# Reading the interface of a minibinder for a bacterial inner membrane protein

The starting design is a 74-residue minibinder that lays its first helix across its target, a bacterial inner membrane protein. Every structure and binding effect described here is computed, and none has been measured.

Target sequence, possibly one domain of the protein: MGTTARYTVSIARSGLRLRESRIIADLLLQKISDGDWQRKILEENVLQIGNVESIKRIAGLLRYRIEALGESLWLLIRDGDRQQATQTVFAGAVKESPLLGDFMDVVIREQRGLFAPKLENWMWSEYIEVCRGRDPFMPSWGPSTVKRLRSSVFRILSEVGYLKDSRSLMLQNVFIDDQLRHYLREKDEKYALRCLEAME

Starting binder sequence: MSDSEEEAFDRQDHKEYQELYAKFEAWLAVKAIFRARGLDDGSGDVLNIPEFQAAQDAAFEVLLPIAQALLGDN

Predicted starting complex, target first:
């Protein structure tokens, strides 16, 4: 725990993948065995991902995001409407990726306070330098890795609704689903809730 | 992006995947122990128990070099 990097590149490995996340939530709700998980993911390819190595990397990351949320939130992912399910998967992504979470809590929150109309690419670059100052174990990421991470994060913010689209980068208010807010509070998920509410 | 820079991202992502693999295997091992003790009802709540987290961290330290050997640079 205490000697690993806080900031990772995992957010660029996979976006939210709502369709696949709903399938994973359903498997978790069915309480399938680990052997059945491997069979469904690898042999039956229930996520319908075309490359075996991609299946393992993506499914593992998605399960890691979703399983930690717990059963009440798995129900929101499987059964919720698009907004509710997307926001719930986003909460899991924030918990898994402090790079994403701290961006919400620091940069997005600051822009809301300033009533800024849009994000700028330089804000990402400045944020990465702030992260480097905070995390003594952070790897030295080159410019293309930083750009790839930016593109991945901005696409996710567009999917959830914090950005109108990933080209214009126009910021939008996002009001957190009441049921999701309730369960995050009930589970004492203060960090995740704070991050999600950055543009509320 | 150049091939060299794309390869740098892939190496970092692969290293992080090795860590996730080891964390996932640690989860499975510790969940099996907790399930045998009647402490894992399948809800995901077990992951928030400090004793579980400590056991997972200990298992991770054992499993990480094994995962790195198994997954290699490929």
């Amino acid at each position: 725990m205490g000697t690993t990097a806080r900031y990772t590149v995992s957010i660029a490995r996979s976006g939210l993948r709502l369709r696949e996340s709903r399938i994973i939530a359903d498997l978790l709700l069915q309480k399938i065995s680990d052997g059945d998980w491997q069979r469904k993911i690898l042999e039956e390819n229930v996520l319908q991902i075309g490359n075996v190595e991609s299946i393992k990397r993506i499914a593992g990351l998605l399960r890691y995001r979703i399983e930690a949320l717990g059963e009440s939130l798995w129900l929101l992912i499987r059964d919720g409407d698009r907004q509710q399910a997307t926001q719930t998967v986003f909460a899991g992504a924030v918990k898994e990726s402090p790079l994403l979470g701290d961006f919400m809590d620091v940069v997005i929150r600051e822009q809301r306070g300033l009533f800024a109309p849009k994000l700028e690419n330089w804000m990402w670059s400045e944020y990465i330098e702030v992260c480097r100052g905070r995390d003594p174990f952070m790897p030295s990421w080159g410019p293309s890795t930083v750009k790839r991470l930016r593109s991945s994060v901005f696409r996710i913010l567009s999917e959830v609704g914090y950005l109108k689209d990933s080209r214009s980068l126009m910021l939008q208010n996002v009001f957190i689903d009441d049921q999701l807010r309730h369960y995050l509070r009930e589970k004492d998920e203060k960090y995740a809730l704070r991050c999600l509410e950055a543009m509320e | 992006m150049s091939d060299s820079e794309e390869e740098a991202f892939d190496r970092q992502d692969h290293k992080e995947y090795q860590e996730l693999y080891a964390k996932f295997e640690a989860w499975l091992a510790v969940k099996a122990i907790f399930r045998a003790r009647g402490l894992d009802d399948g809800s995901g709540d077990v992951l928030n128990i400090p004793e579980f987290q400590a056991a997972q961290d200990a298992a991770f330290e054992v499993l990480l070099p094994i995962a790195q050997a198994l997954l290699g640079d490929n």

Early in that helix, binder F9 rests against target V9, A12, T145 and R148, binder D13 forms salt bridges with target R13 and R57, and binder E16 hydrogen bonds to the target backbone at V9 and S10. Farther along, binder L20, F24 and W27 cover target L61, R63, Y64 and E67. The following loop reaches target A68, E71 and K187.

All mutations are in the binder. Each variant is compared with the baseline, the best design up to that point.

## 1. K23M

How would you characterise the binding outcome of K23M?

Binding is predicted to be impaired, so the mutation is dropped. Binder K23, in the first helix, only grazes target Y64. Methionine keeps a long side chain but removes the charge. The variant cannot be placed confidently on the target, so contacts do not explain the loss.

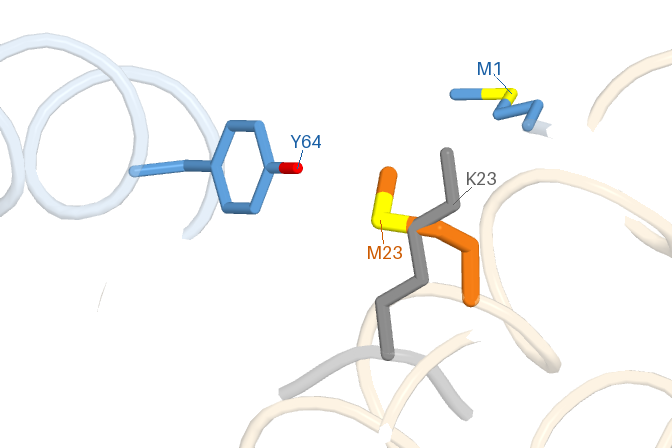
K23M is shown with target M1 and Y64, with the old side chain in gray, the new one in orange and target residues in blue. Each close-up shows one of several predicted models, with close polar atoms joined by dashes; only those that persist from model to model count as bonds in the text.

## 2. K23D

How would K23D change the binder's engagement with the target?

It greatly weakens predicted engagement, and lysine stays. A short, negative side chain replaces the long, positive one that brushes target Y64, and again no reliable bound arrangement emerges. Positive charge may matter here, and aspartate's poor fit in helices may add to the cost.

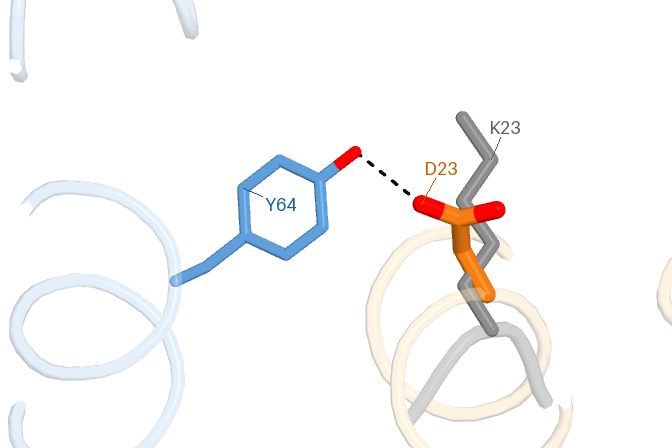
K23D is shown with target Y64.

## 3. E6D and Y17F

Would E6D with Y17F tighten or loosen the grip on the target?

The pair is predicted to loosen it and is discarded. In the baseline's first helix, E6 skims target R148, while Y17 lies against target K56 and R57. The mutations shorten the acid and remove the ring's hydroxyl. The variant's placement is uncertain, and neither mutation can be blamed individually.

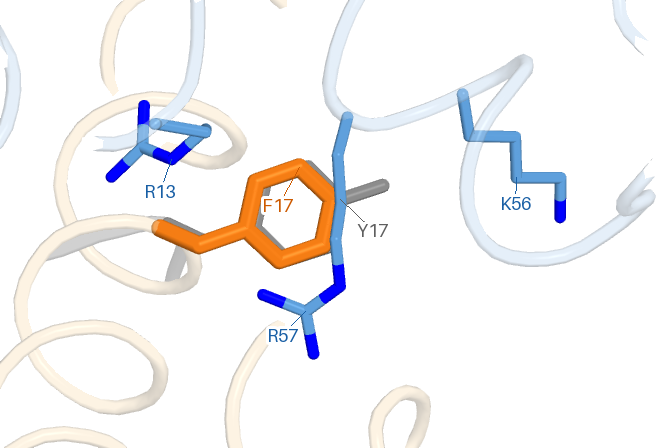
Y17F is shown with target R13, K56 and R57.

## 4. W27R

Does the W27R variant bind the target less or more avidly than the baseline?

It is predicted to bind far more avidly and becomes the baseline. Binder W27, in the first helix, rests against target Y64 and E67. Arginine keeps the tyrosine contact and forms a salt bridge with the glutamate, while binder N48 in the loop gains a hydrogen bond to the backbone of target A68. Arginine probably suits this spot because its long stem can lie along a ring while its charged tip meets an acid.

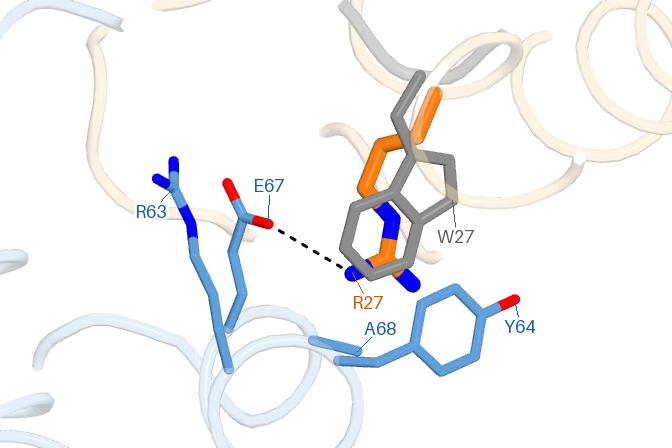
W27R is shown with target R63, Y64, E67 and A68.

## 5. L20I and G42W

Is L20I with G42W an upgrade over the baseline for binding?

No, it is a predicted downgrade, and neither mutation is kept. Binder L20, in the first helix, nestles against target L61 and Y64, whereas isoleucine makes only glancing contact with target R13, G60 and E96. In the loop, binder G42 hardly meets target K31 and W74, and tryptophan settles against that lysine. Isoleucine's branching near the backbone may spoil the fit, but losing a flexible glycine could also be responsible.

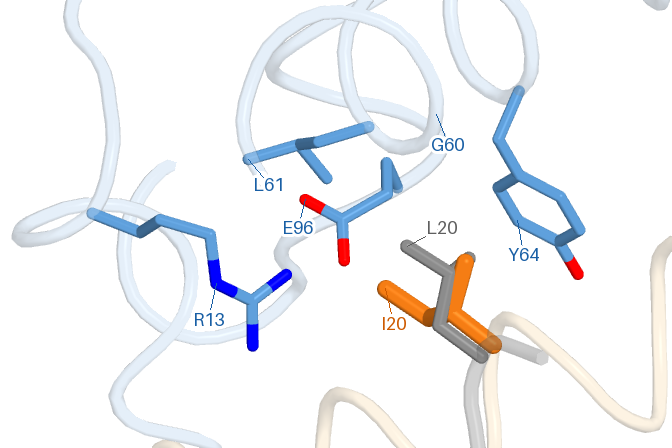
L20I is shown with target R13, G60, L61, Y64 and E96.

## 6. E61L

What is the binding outcome of E61L?

Predicted binding is essentially unchanged, and the baseline stands. Binder E61, in the second helix, hydrogen bonds to the backbone of target G2. Leucine's side chain cannot do so and finds no lasting contact, which suggests that this bond contributes little.

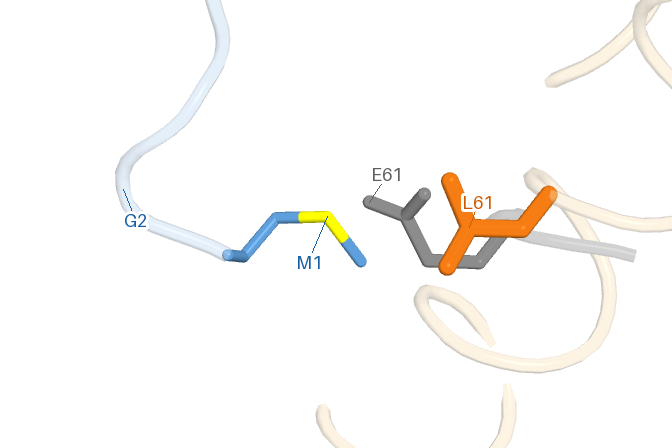
E61L is shown with target M1 and G2.

## 7. E16D

How would E16D alter engagement with the target?

It leaves modelled engagement about the same and is not adopted. Binder E16, in the first helix, touches target T8 and V9 and hydrogen bonds to the backbone of V9 and S10. The shorter aspartate keeps the T8 contact and the V9 bond. Binder D13 and Y17 gain contacts with target V9 and R13 respectively, while binder M1 leaves target S144. The gains may offset the losses.

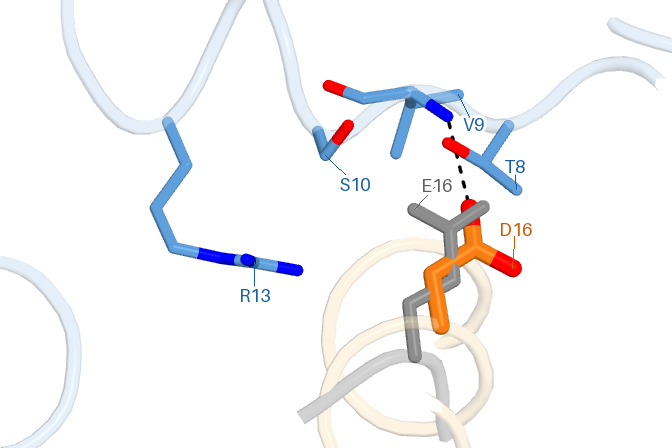
E16D is shown with target T8, V9, S10 and R13.

## 8. F24H and L28K

Would F24H with L28K tighten or loosen the binder's hold?

The pair is expected to tighten it, and both join W27R in the baseline. In the first helix, binder F24 leans on target R63. Histidine keeps that contact, adds target G60 and Y64, and hydrogen bonds to the G60 backbone. Binder K28 touches target D34 as leucine does, now placing a positive charge near the acid, though no salt bridge appears. Either the polar ring or the added charge could help, and the variant does not separate them.

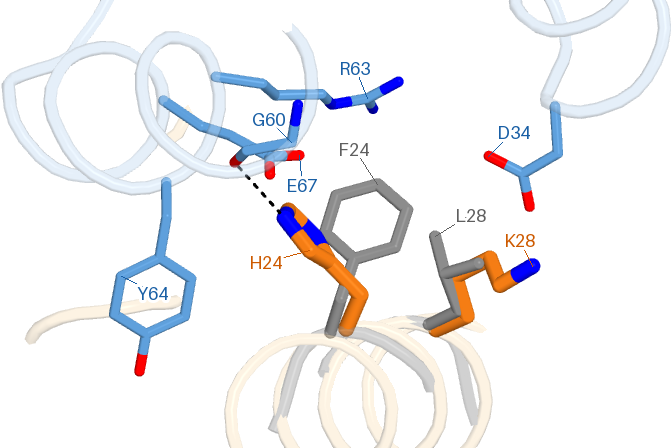
F24H and L28K are shown with target D34, G60, R63, Y64 and E67.

## 9. Y17W

Would the Y17W variant bind less or more avidly than the baseline?

It is predicted to bind about equally avidly, so tyrosine stays. At this first-helix position, either ring lies against target K56 and R57. Their long side chains apparently accommodate a larger aromatic face without rewarding it.

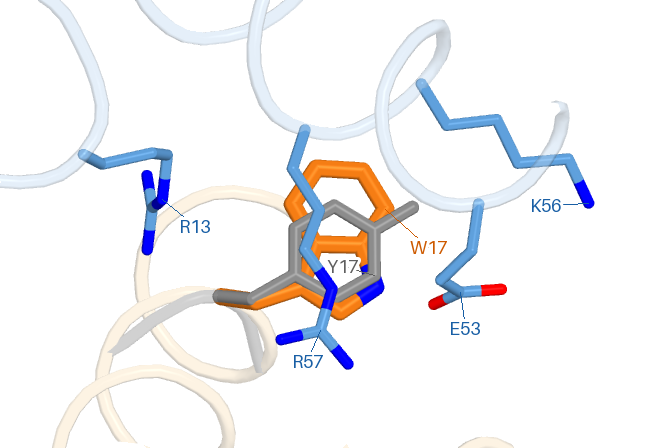
Y17W is shown with target R13, E53, K56 and R57.

## 10. K23R

Is K23R a binding upgrade over the baseline?

No, it is a sideways move in the predictions and is not kept. In the current baseline, binder K23 rests against target Y64, and arginine does likewise. Together with the methionine and aspartate results, this suggests a preference for a long, positive side chain, although those variants come from an earlier baseline.

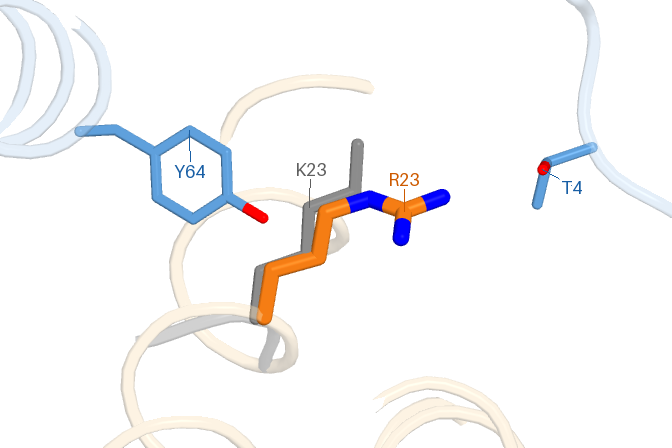
K23R is shown with target T4 and Y64.

## 11. F60Y

How would you describe the effect of F60Y on binding?

Computed binding is about the same, and phenylalanine remains. With the added hydroxyl, this second-helix ring contacts target M1 instead of target T4, and binder Q56 loses its hydrogen bond to target Y64. The second helix seems to tolerate some rearrangement of its contacts.

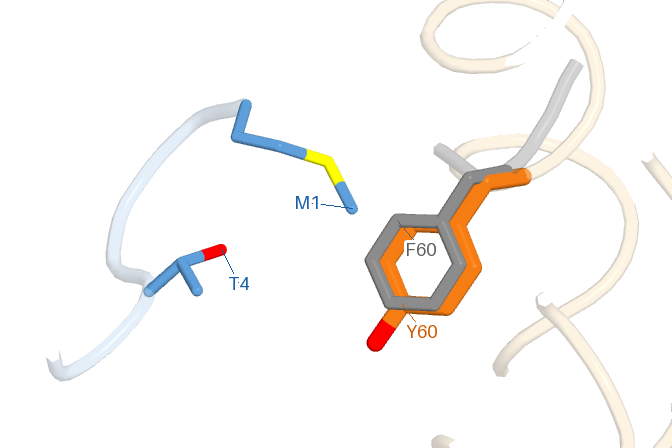
F60Y is shown with target M1 and T4.

## 12. E16K and R27Q

How would E16K with R27Q change engagement with the target?

The pair sharply weakens predicted engagement and is dropped. Binder K16 gives up glutamate's hydrogen bonds to the backbone of target V9 and S10, though it touches target T8 and S10 and forms a salt bridge with target E96. Binder Q27 loses arginine's contact with target Y64 and trades the salt bridge to target E67 for a hydrogen bond.

Elsewhere along the same helix, binder L20 and H24 lose hold of target G60, while binder E5 and Q12 gain contacts with target G142 and W141 respectively. The lost charge pairing at position 27 is a plausible cause, but either mutation could contribute.

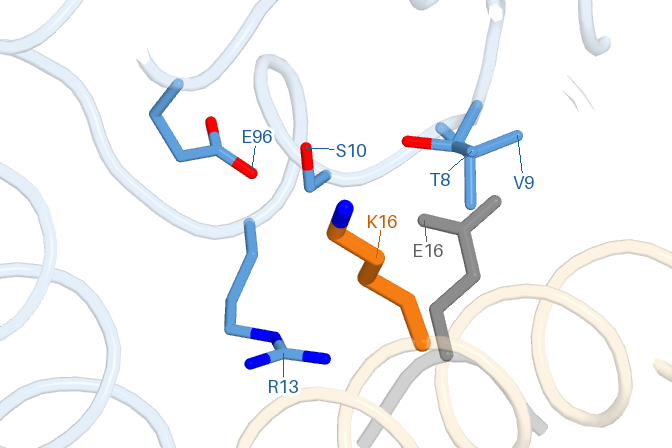
E16K is shown with target T8, V9, S10, R13 and E96.

## 13. F9H

Would F9H tighten or loosen the grip?

Likely neither, according to the prediction, so the baseline stands. Binder F9, early in the first helix, sits against target V9, A12 and R148, and the smaller, more polar histidine keeps only R148. Binder Q12 exchanges target P139 for a hydrogen bond with target T145, binder D13 switches a salt bridge from target R57 to R148, and binder M1 leaves target S144. The new polar contacts may compensate for the lost nonpolar ones.

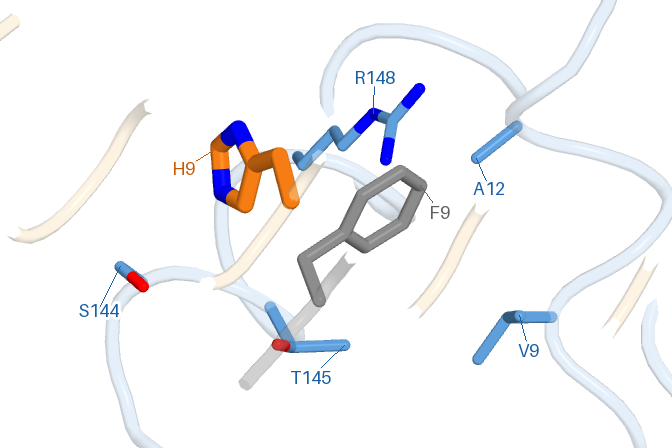
F9H is shown with target V9, A12, S144, T145 and R148.

## 14. H14Y

Does the H14Y variant hold the target less or more avidly than the baseline?

It is expected to hold about as avidly and is not carried forward. Binder H14, in the first helix, hydrogen bonds to target R57, whereas tyrosine lies against that arginine. The two interactions appear to be of similar value.

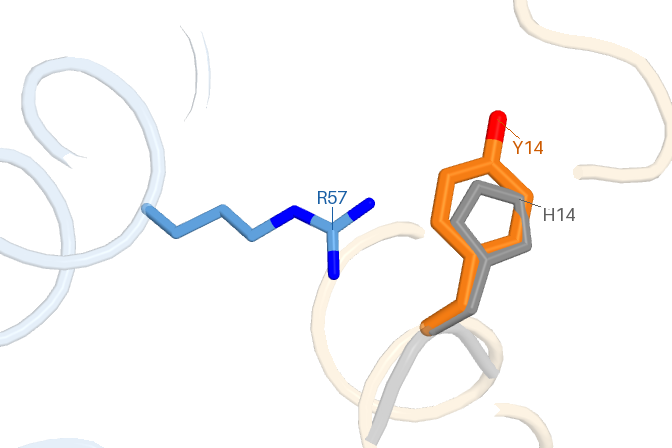
H14Y is shown with target R57.

## 15. R27H

Is R27H an upgrade over the baseline for binding?

No, it is a large predicted downgrade, and arginine stays. Histidine loses the contact with target Y64 and scarcely reaches target E67, so the salt bridge disappears. Binder Q56 also loses its hydrogen bond to target Y64. Being shorter and mostly neutral, histidine probably lacks both the reach and the charge that suit this site.

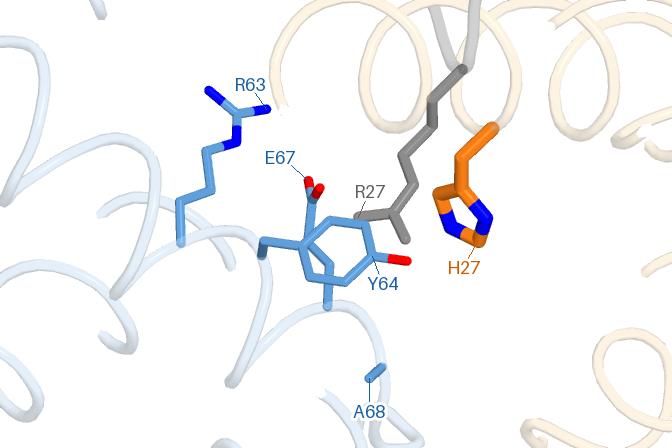
R27H is shown with target R63, Y64, E67 and A68.

## The best design and what this target wants

The best design carries W27R, F24H and L28K. It is predicted to bind far better than the starting design, with a confidently modelled interface.

Final binder sequence: MSDSEEEAFDRQDHKEYQELYAKHEARKAVKAIFRARGLDDGSGDVLNIPEFQAAQDAAFEVLLPIAQALLGDN

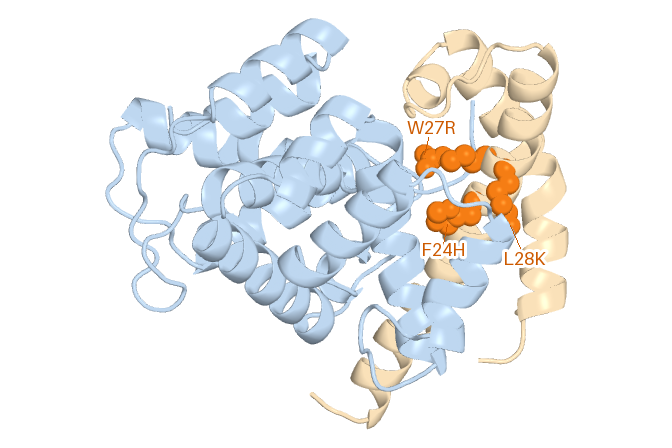
The whole final complex is shown with the target in pale blue, the binder in pale orange and the side chains that differ from the start as orange spheres.

The predictions most clearly favor arginine at binder position 27, lying along target Y64 and pairing with target E67. They also favor the combination of binder H24, a polar ring bonded to the backbone of target G60, and binder K28, a positive residue beside target D34. Binder position 23 does best with lysine or arginine. Leucine at binder position 20, against target G60, L61 and Y64, seems worth keeping, though the evidence comes from a double mutation.

Earlier in the helix, the predictions allow more choice. The binder accepts phenylalanine or histidine at 9, histidine or tyrosine at 14, either acid at 16, and tyrosine or tryptophan at 17. Binder D13 pairs with target R13 and R57, but its importance is untested. In the second helix, F60Y and E61L make little difference.

The predictions disfavor tryptophan or histidine at binder position 27, and methionine or especially aspartate at 23. They also argue against E6D with Y17F, L20I with G42W, and above all E16K with R27Q, without showing which member of each pair does the harm.